The target is a cupin type-2 domain-containing protein from Pseudomonadota.

Target sequence: MSNTPPELLKAADIEAMEAVRSVHVLNANAVRLKKPLSEKTGITQFGFLIVTLMPGHESSECHRHLYEEECVYILSGYGEATLGERAYPVGPGDFLGFARRGPAHVLKNTGDVPLVFITAGQRLEHDVCEYPRVGKRLFVAGEMEGYVDWEEGPREMLGD

Starting binder sequence: SLLIRLMIFRLEKMIAIVEKQPSTPQTEKLEKELRKLLKKFEDFKKKNPDDDDDDFDDEEREELERAYRKVKRIYRLYFDPRLV

The two are predicted to dock like this:
Amino acid sequence: MSNTPPELLKAADIEAMEAVRSVHVLNANAVRLKKPLSEKTGITQFGFLIVTLMPGHESSECHRHLYEEECVYILSGYGEATLGERAYPVGPGDFLGFARRGPAHVLKNTGDVPLVFITAGQRLEHDVCEYPRVGKRLFVAGEMEGYVDWEEGPREMLGD
Amino acid sequence: SLLIRLMIFRLEKMIAIVEKQPSTPQTEKLEKELRKLLKKFEDFKKKNPDDDDDDFDDEEREELERAYRKVKRIYRLYFDPRLV
């Protein structure tokens, strides 16, 4: 048992941490192996994670946020970042800043070794996520959230 | 309350997703926990069919709050659609 304070995670503890396997609800290829450092230390207002994508896997379904901002810093491995209509190669030391209402984005491991990066992002009480490739918007209002098909426009949040 | 019905809906959705994933010790443990939580909220719904939270005593409300927090943590950790 570590004798460190709850705010501190030593590198050896992070290395030994079992990753949480997460699959995005809208993209079965978005398989993320996550070490949620912010969660483990009690941070609630933003996320800060080490994420691993195995070859061929994606970071999410391609999306943008209307209110939340997020970023990625790549530690190792190679892949592609889709930003709007174009894809760009990315690798170690590269930084991606996803300002609110920017182009829809997703990372993909296009290499043959794990793609490992730090990601950080806001956890606002309210947000709207747009998923252009699947034609959906996610509305978040505190504990309530719901998906609306793009062509139908916004609807009341689904509580039933 | 409305939140109980929302949690039931969310838990059913999460279980459906986990059922489609490869079976591993992590996914088996997660599915078991999700089903345990679903039963707990279904039991609370039976005690409160009219969604009147005044029908719960302080101990029941505290238990309900703990269950809400656990559902939120699981959703964030294993299913969060908002992660980059």
């Amino acid at each position: 048992m570590s004798n460190t304070p709850p705010e501190l995670l030593k590198a050896a503890d992070i290395e030994a941490m079992e990753a949480v396997r997460s699959v995005h609800v809208l993209n079965a290829n978005a398989v993320r192996l996550k070490k949620p450092l912010s969660e483990k230390t009690g941070i609630t207002q933003f996320g800060f994670l080490i994420v691993t994508l195995m070859p061929g896997h994606e970071s999410s379904e391609c999306h943008r946020h209307l209110y939340e901002e997020e970023c990625v810093y790549i530690l190792s491995g190679y892949g592609e970042a889709t930003l709007g209509e174009r894809a760009y190669p990315v690798g170690p030391g590269d930084f991606l800043g996803f300002a609110r209402r920017g182009p829809a984005h997703v990372l993909k491991n296009t290499g043959d070794v794990p793609l490992v990066f730090i990601t950080a992002g806001q956890r606002l009480e309210h947000d709207v996520c747009e998923y252009p490739r699947v034609g959906k918007r996610l509305f978040v209002a505190g504990e309530m959230e719901g998906y609306v098909d793009w062509e139908e426009g916004p609807r009341e949040m689904l509580g039933d | 309350s409305l939140l109980i019905r929302l949690m039931i809906f969310r838990l059913e959705k999460m279980i459906a997703i986990v059922e489609k994933q490869p079976s591993t010790p992590q996914t088996e443990k997660l599915e078991k926990e999700l089903r345990k939580l679903l039963k707990k909220f279904e039991d609370f719904k039976k005690k409160n069919p009219d969604d009147d939270d005044d029908d719960f005593d302080d101990e029941e409300r505290e238990e309900l709050e703990r269950a809400y927090r656990k559902v939120k943590r699981i959703y964030r950790l294993y299913f969060d659609p908002r992660l980059v």

All structures here are computed, and every change in binding is a prediction drawn from the modelled interface, not a measurement.

Q: In the binder's C-terminal tail, Arg82 forms a salt bridge with target Glu68, hydrogen-bonds with His65 and Leu124, and lies against Val140. What does Arg82Glu do?

A: Predicted affinity holds steady, so the starting sequence remains the working design. Glu82 gives up those contacts and pairs with target Arg123, which loses its salt bridge to binder Asp80. With both charges nearby on the target, the tail can apparently switch partners.

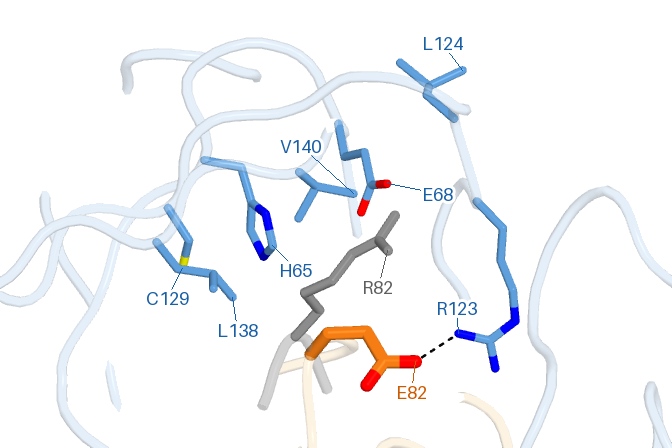
Arg82Glu near target His65, Glu68 and Arg123, with the old side chain gray, the new one orange and target residues blue. Here and below, any dashes link polar atoms that lie close in one sampled model; some don't hold up in repeat predictions, and the text doesn't count them.

Q: Leu11, in the binder's first helix, has no lasting contact with the target. How does Leu11Ala fare?

A: It ranks about level and is not kept. Ala11 also stays clear of the target, and the missing bulk seems not to matter to the interface.

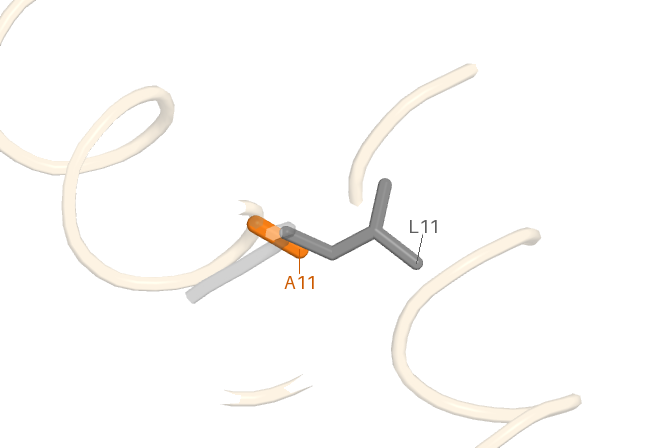
Leu11Ala, with no target residue close enough to draw.

Q: Binder Pro22, in a loop, grazes target Arg21, while Lys72, in the third helix, rests against target Glu143 and forms a salt bridge with it. What follows from Pro22Glu with Lys72Arg?

A: The pair gives a predicted gain and enters the working design. Glu22 finds no steady partner, while Arg72 keeps the lysine's contacts. Binder Met7 now also meets Glu143, and Arg76 reaches target Thr44. Arginine's broad charged group may hold the carboxylate better, though neither edit is tested alone.

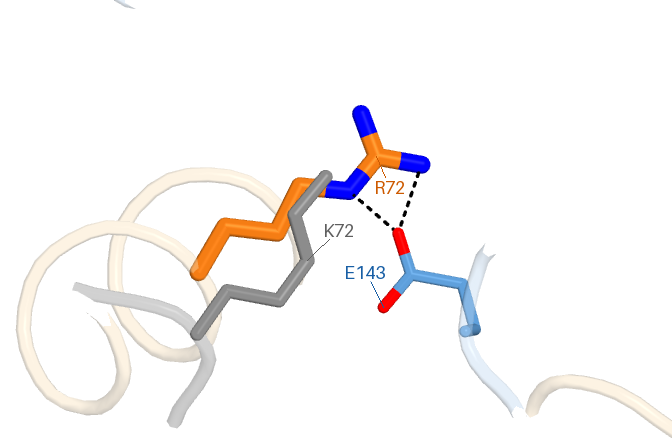
Lys72Arg beside target Glu143.

Q: Leu2, near the start of the binder's first helix, sits away from the target. What is the effect of Leu2Phe?

A: Predicted binding is essentially unchanged, and Leu2 stays. The aromatic ring finds no target surface to cover either.

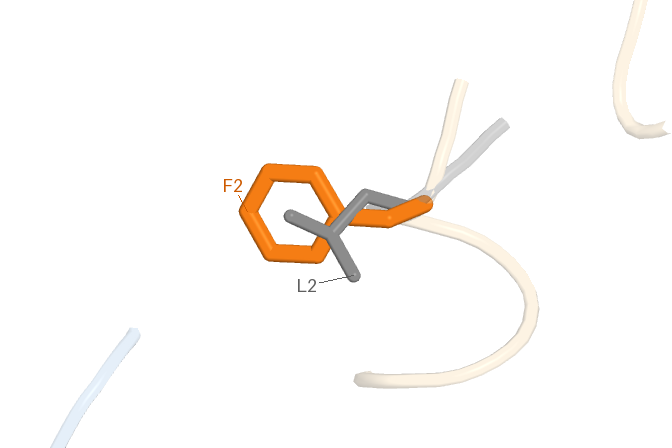
Leu2Phe, with no target residue within drawing range.

Q: In the binder's third helix, Arg72 pairs with target Glu143. Leu77 lies against target Pro36 and Glu39, and its backbone hydrogen-bonds to Lys34. How do Arg72Thr and Leu77Phe fare together?

A: Predicted affinity falls sharply, and both are dropped. The variant cannot be placed reliably on the target, so its contacts are unknown. Threonine cannot form the salt bridge, and phenylalanine may be too bulky for leucine's site; either could be responsible.

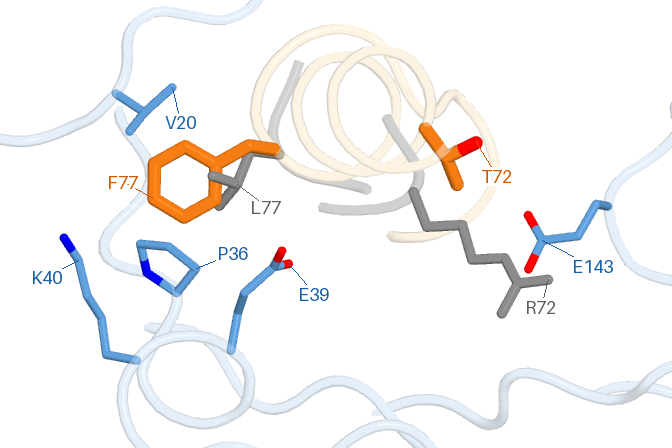
Leu77Phe and Arg72Thr with target Pro36, Glu39 and Glu143.

Q: Binder Leu3, in the first helix, touches target Glu143, and Tyr78, at the end of the third helix, covers target Val20. What do Leu3Met and Tyr78Trp do?

A: This design is predicted to bind more tightly and becomes the working design. Both new residues keep the same partners. Tryptophan's larger ring may bury Val20 more fully, or flexible methionine may settle better against Glu143, but their shares cannot be separated.

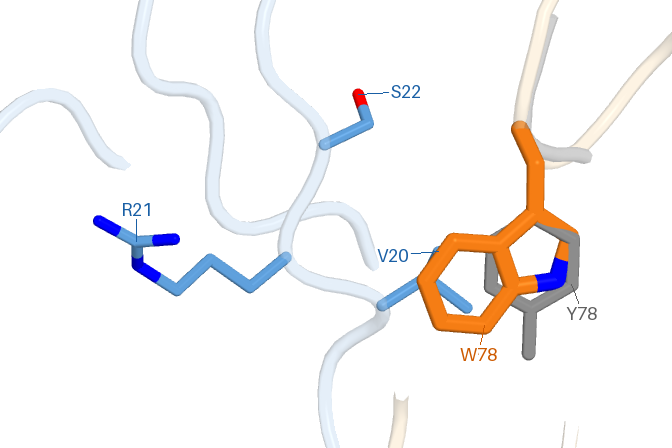
Tyr78Trp beside target Val20, Arg21 and Ser22.

Q: Arg10, in the binder's first helix, forms a salt bridge with target Glu143. Tyr75, in the third, leans on and hydrogen-bonds to target Glu145. What comes of Arg10Lys with Tyr75Lys?

A: There is no clear predicted change, and neither is adopted. Lys10 keeps the salt bridge and also bonds to the Glu143 backbone, while Lys75 pairs with Glu145. This acidic patch seems to accept more than one kind of hydrogen-bond donor.

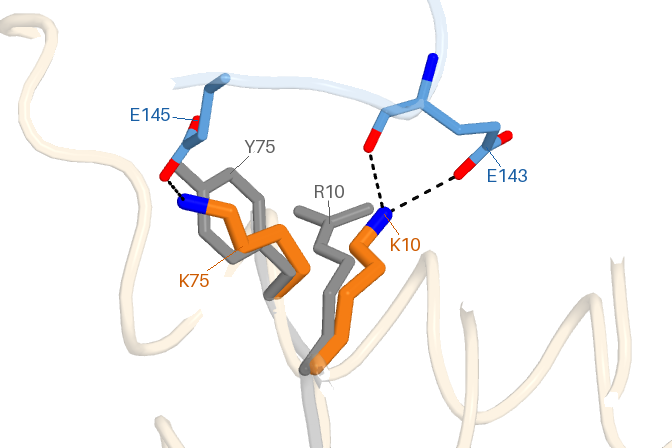
Arg10Lys and Tyr75Lys with target Glu143 and Glu145.

Q: Arg73, in the binder's third helix, pairs with target Glu39. In the tail, Arg82 pairs with target Glu68, touches His65 and Val140, and bonds through its backbone to His63 and His65. How does Arg73Gly with Arg82Val rank?

A: It ranks far worse and is discarded. Gly73 loses the target, Val82 retains only His65, and binder Arg76 and Leu77 also let go of Glu39. Glycine may loosen the helix just as the tail loses its reach, though the blame cannot be divided.

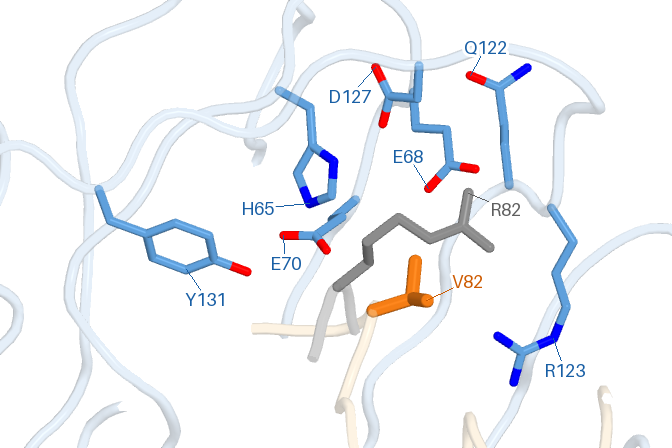
Arg82Val near target His65, Glu68 and Arg123.

Q: Arg76, in the binder's third helix, forms a salt bridge with target Glu39 and lies against Thr44 and the like-charged Arg123. What does Arg76Tyr do?

A: The edit is predicted to diminish binding, so Arg76 stays. Tyr76 touches only Arg123, and binder Leu77, Pro81 and Leu83 lose contact with target Glu39, His24 and Gly47, respectively. The rigid ring may fit poorly here and displace the neighboring tail.

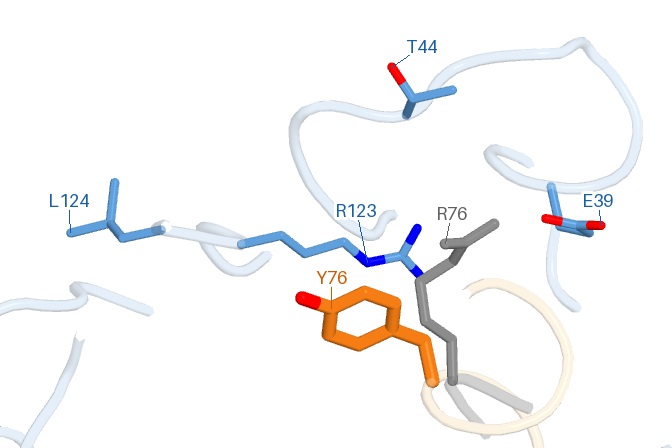
Arg76Tyr among target Glu39, Thr44 and Arg123.

Q: Leu6, in the binder's first helix, touches target Glu143, and Arg73 pairs with target Glu39. What happens with Leu6Met and Arg73Glu?

A: The result is a predicted loss, and neither is kept. Met6 holds Glu143 and adds target Met144, but Glu73 only brushes Glu39. Putting an acid next to an acid is the likelier cause, although the edits are not tested apart.

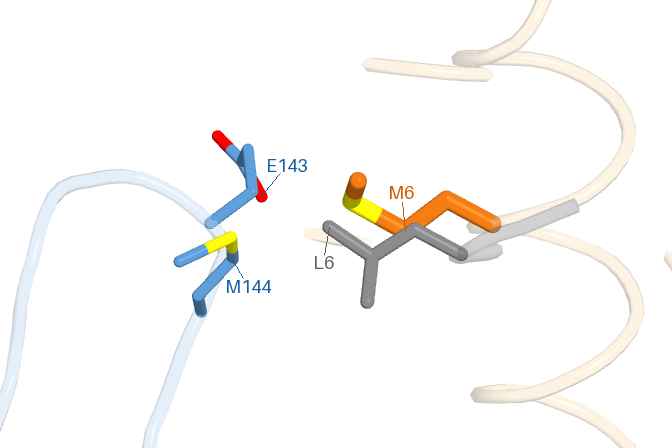
Leu6Met beside target Glu143 and Met144.

Q: Gln26, in the binder's second helix, hydrogen-bonds to the backbone of target Ala19 and Arg21, and Trp78 covers neighboring Val20. What is the effect of Gln26Leu with Trp78Gln?

A: The design is predicted to bind much more weakly and is set aside. No dependable bound arrangement emerges. Leucine's side chain cannot make hydrogen bonds, and glutamine offers Val20 little nonpolar surface, so the pair plausibly undoes both holds on this stretch of the target.

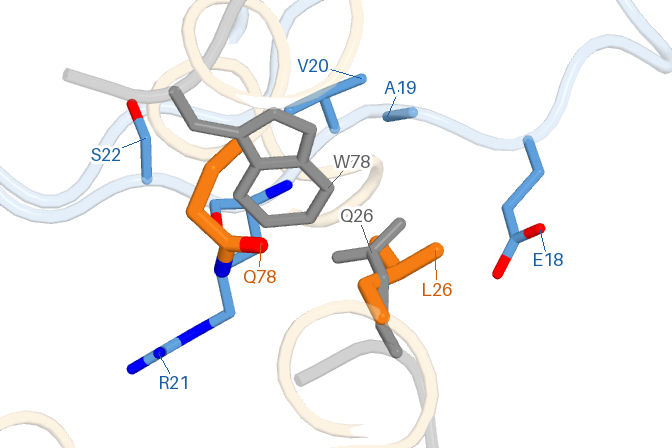
Trp78Gln and Gln26Leu, overlaid on the earlier design's pose, with target Ala19, Val20 and Arg21.

Q: Met7, in the binder's first helix, touches target Glu143. The C-terminal Val84 lies against target Lys34 and Thr119, with a backbone hydrogen bond to Lys34. How do Met7His and Val84Tyr fare?

A: The ranking hardly moves, and the working design stands. Tyr84 keeps the backbone bond and meets target Ser59, Phe117 and Thr119. His7 only skims Glu143, and binder Arg10 loses its salt bridge there. The tail's tip evidently has room for a ring, but gains and losses may cancel.

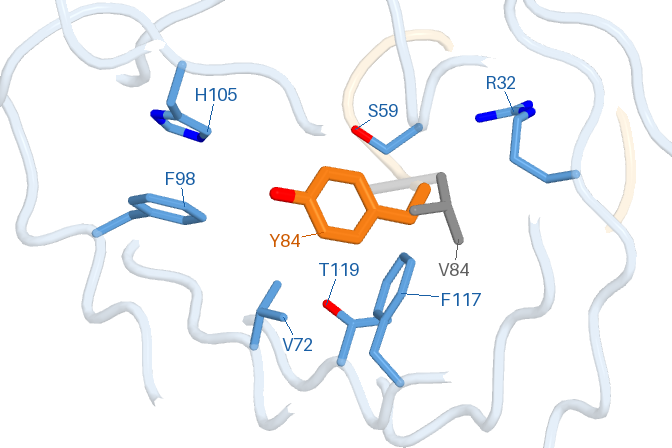
Val84Tyr among target Ser59, Phe117 and Thr119.

Q: Binder Arg76 pairs with target Glu39, and Arg82 pairs with Glu68 while touching His65 and Val140. What does Arg76Tyr do when combined with Arg82Thr?

A: Predicted affinity falls, and both arginines stay. Tyr76 again touches only Arg123. Thr82 loses the salt bridge but keeps the backbone bonds to target His63 and His65 and meets Cys129. Since Arg76Tyr alone gives a comparable loss, threonine may cost little.

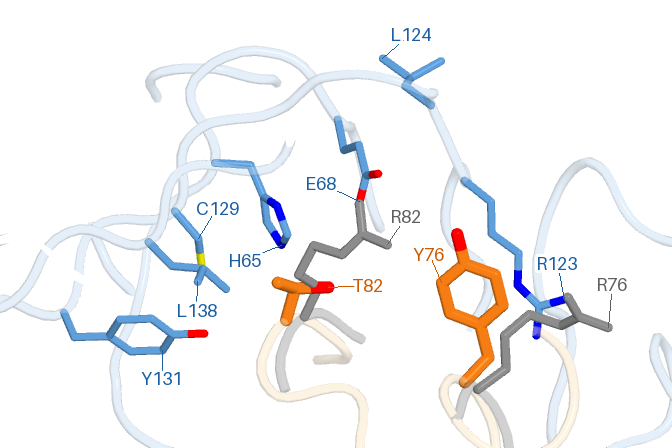
Arg82Thr and Arg76Tyr with target His65, Glu68, Arg123 and Cys129.

Q: Binder Arg76 spans target Glu39, Thr44 and Arg123. How does Arg76Thr rank?

A: It ranks about the same and is not carried forward. Thr76 touches only Arg123, and binder Arg73 also loses its salt bridge to Glu39. Those charge pairs therefore look dispensable here, which suggests that tyrosine's penalty comes from its bulk or shape.

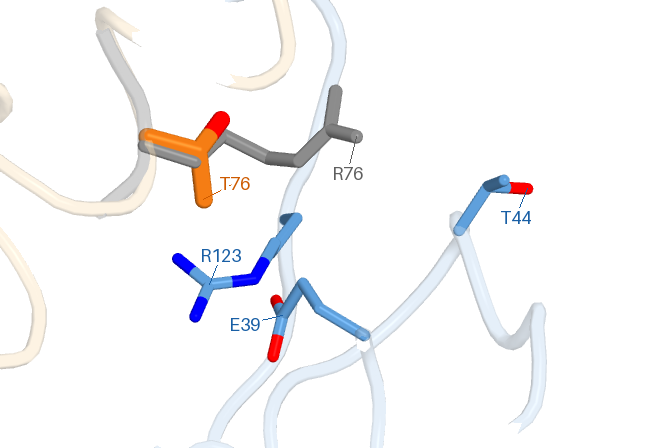
Arg76Thr near target Glu39, Thr44 and Arg123.

Q: Binder Arg10 pairs with target Glu143. Pro81, in the tail, nestles against target His24 and Leu138, with backbone hydrogen bonds to His24 and Tyr131. What follows from Arg10Ile with Pro81Phe?

A: This design is predicted to bind more weakly and is dropped. Ile10 merely grazes target Met144. Phe81 keeps His24 and meets Val25, but leaves Tyr131 and Leu138. The lost charge could matter, as could losing the proline that stiffens the tail.

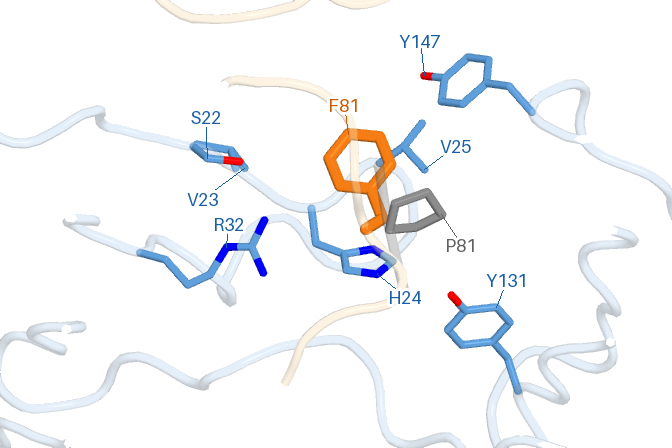
Pro81Phe near target His24, Val25 and Tyr131.

Q: Binder Tyr75 hydrogen-bonds to target Glu145, while Leu83, in the tail, fits against target Gly47, Glu70, Ala120 and Gly121. What do Tyr75Arg and Leu83Val do?

A: They bring a predicted loss, leaving the working design as it is. Arg75 forms a salt bridge with Glu145, but Val83 makes only glancing contact with target Arg32, Leu49, Glu70 and Arg123. Because an earlier design tolerates lysine at 75, suspicion falls on valine being too short to fill leucine's place.

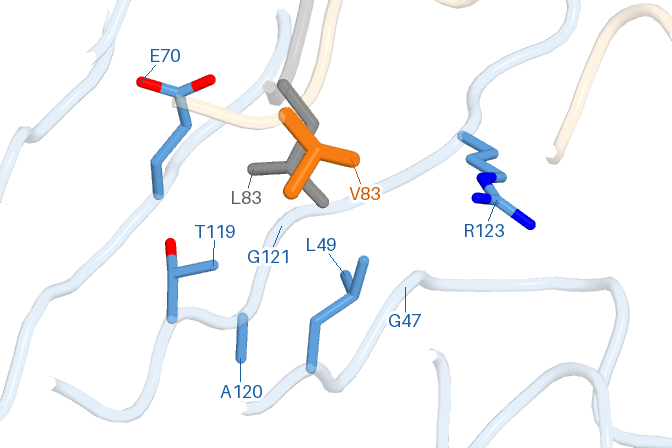
Leu83Val among target Gly47, Leu49, Glu70 and Gly121.

Q: Binder Arg76 and Arg82 form salt bridges with target Glu39 and Glu68, respectively. What is the effect of Arg76Lys with Arg82Lys?

A: The predicted loss is large, and neither is kept. Lys76 misses Glu39 yet stays near the positive Arg123. Lys82 still pairs with Glu68 but loses His63 and Val140. Repulsion without a compensating salt bridge may contribute, though the contacts do not fully explain the size of the drop, given how other replacements at these positions fare.

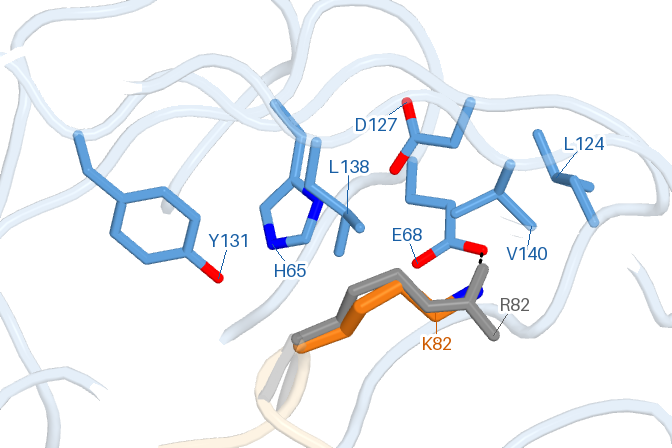
Arg82Lys near target His65, Glu68 and Val140.

Q: Tyr68, in the binder's third helix, makes no lasting contact with the target. How does Tyr68Leu fare?

A: It is predicted to boost binding and joins the working design. Leu68 does not engage the target either, but binder Glu22 now pairs with target Arg21, and Gln26 hydrogen-bonds to target Glu18. The effect appears indirect, perhaps through a change in how the binder's helices sit together.

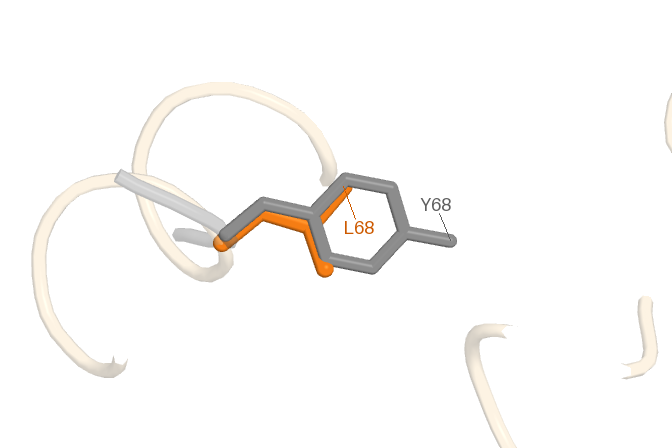
Tyr68Leu, with no target residue near enough to show.

That design is the best overall. It carries Leu3Met, Pro22Glu, Tyr68Leu, Lys72Arg and Tyr78Trp, has a confidently modelled interface, and ranks far better than the start.

Final binder sequence: SLMIRLMIFRLEKMIAIVEKQESTPQTEKLEKELRKLLKKFEDFKKKNPDDDDDDFDDEEREELERALRKVRRIYRLWFDPRLV

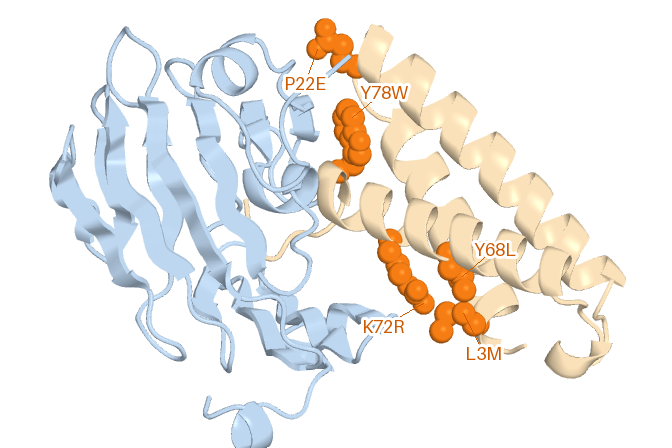
The whole final complex, with the target pale blue, the binder pale orange and side chains that differ from the start as orange spheres.

The predictions favor a binder that holds the target with its helices and lays its tail against the target's strands. At target Glu143, they favor positive residues at binder positions 10 and 72, with nonpolar support from 3, 6 and 7. A hydrogen-bond donor at 75 suits target Glu145. Along target Glu18 to Arg21, the favored set is a large aromatic at 78, glutamine at 26 and an acid at 22. Leucine at 77 suits target Pro36, and leucine at 68 helps without touching the target.

In the tail, the preferred residues are Pro81 against target His24 and Leu138, Arg82 beside His65 and Glu68, and Leu83 against Gly47 and Gly121. Position 84 has room for valine or tyrosine, and 82 tolerates glutamate in the starting design.

The clearest thing to avoid is tyrosine at 76, where arginine or threonine serves. Paired edits also argue, less certainly, against glycine or an acid at 73, a shorter side chain at 83, lysine at both 76 and 82, and combined changes that strip the original chemistry from 26 and 78, 72 and 77, or 10 and 81.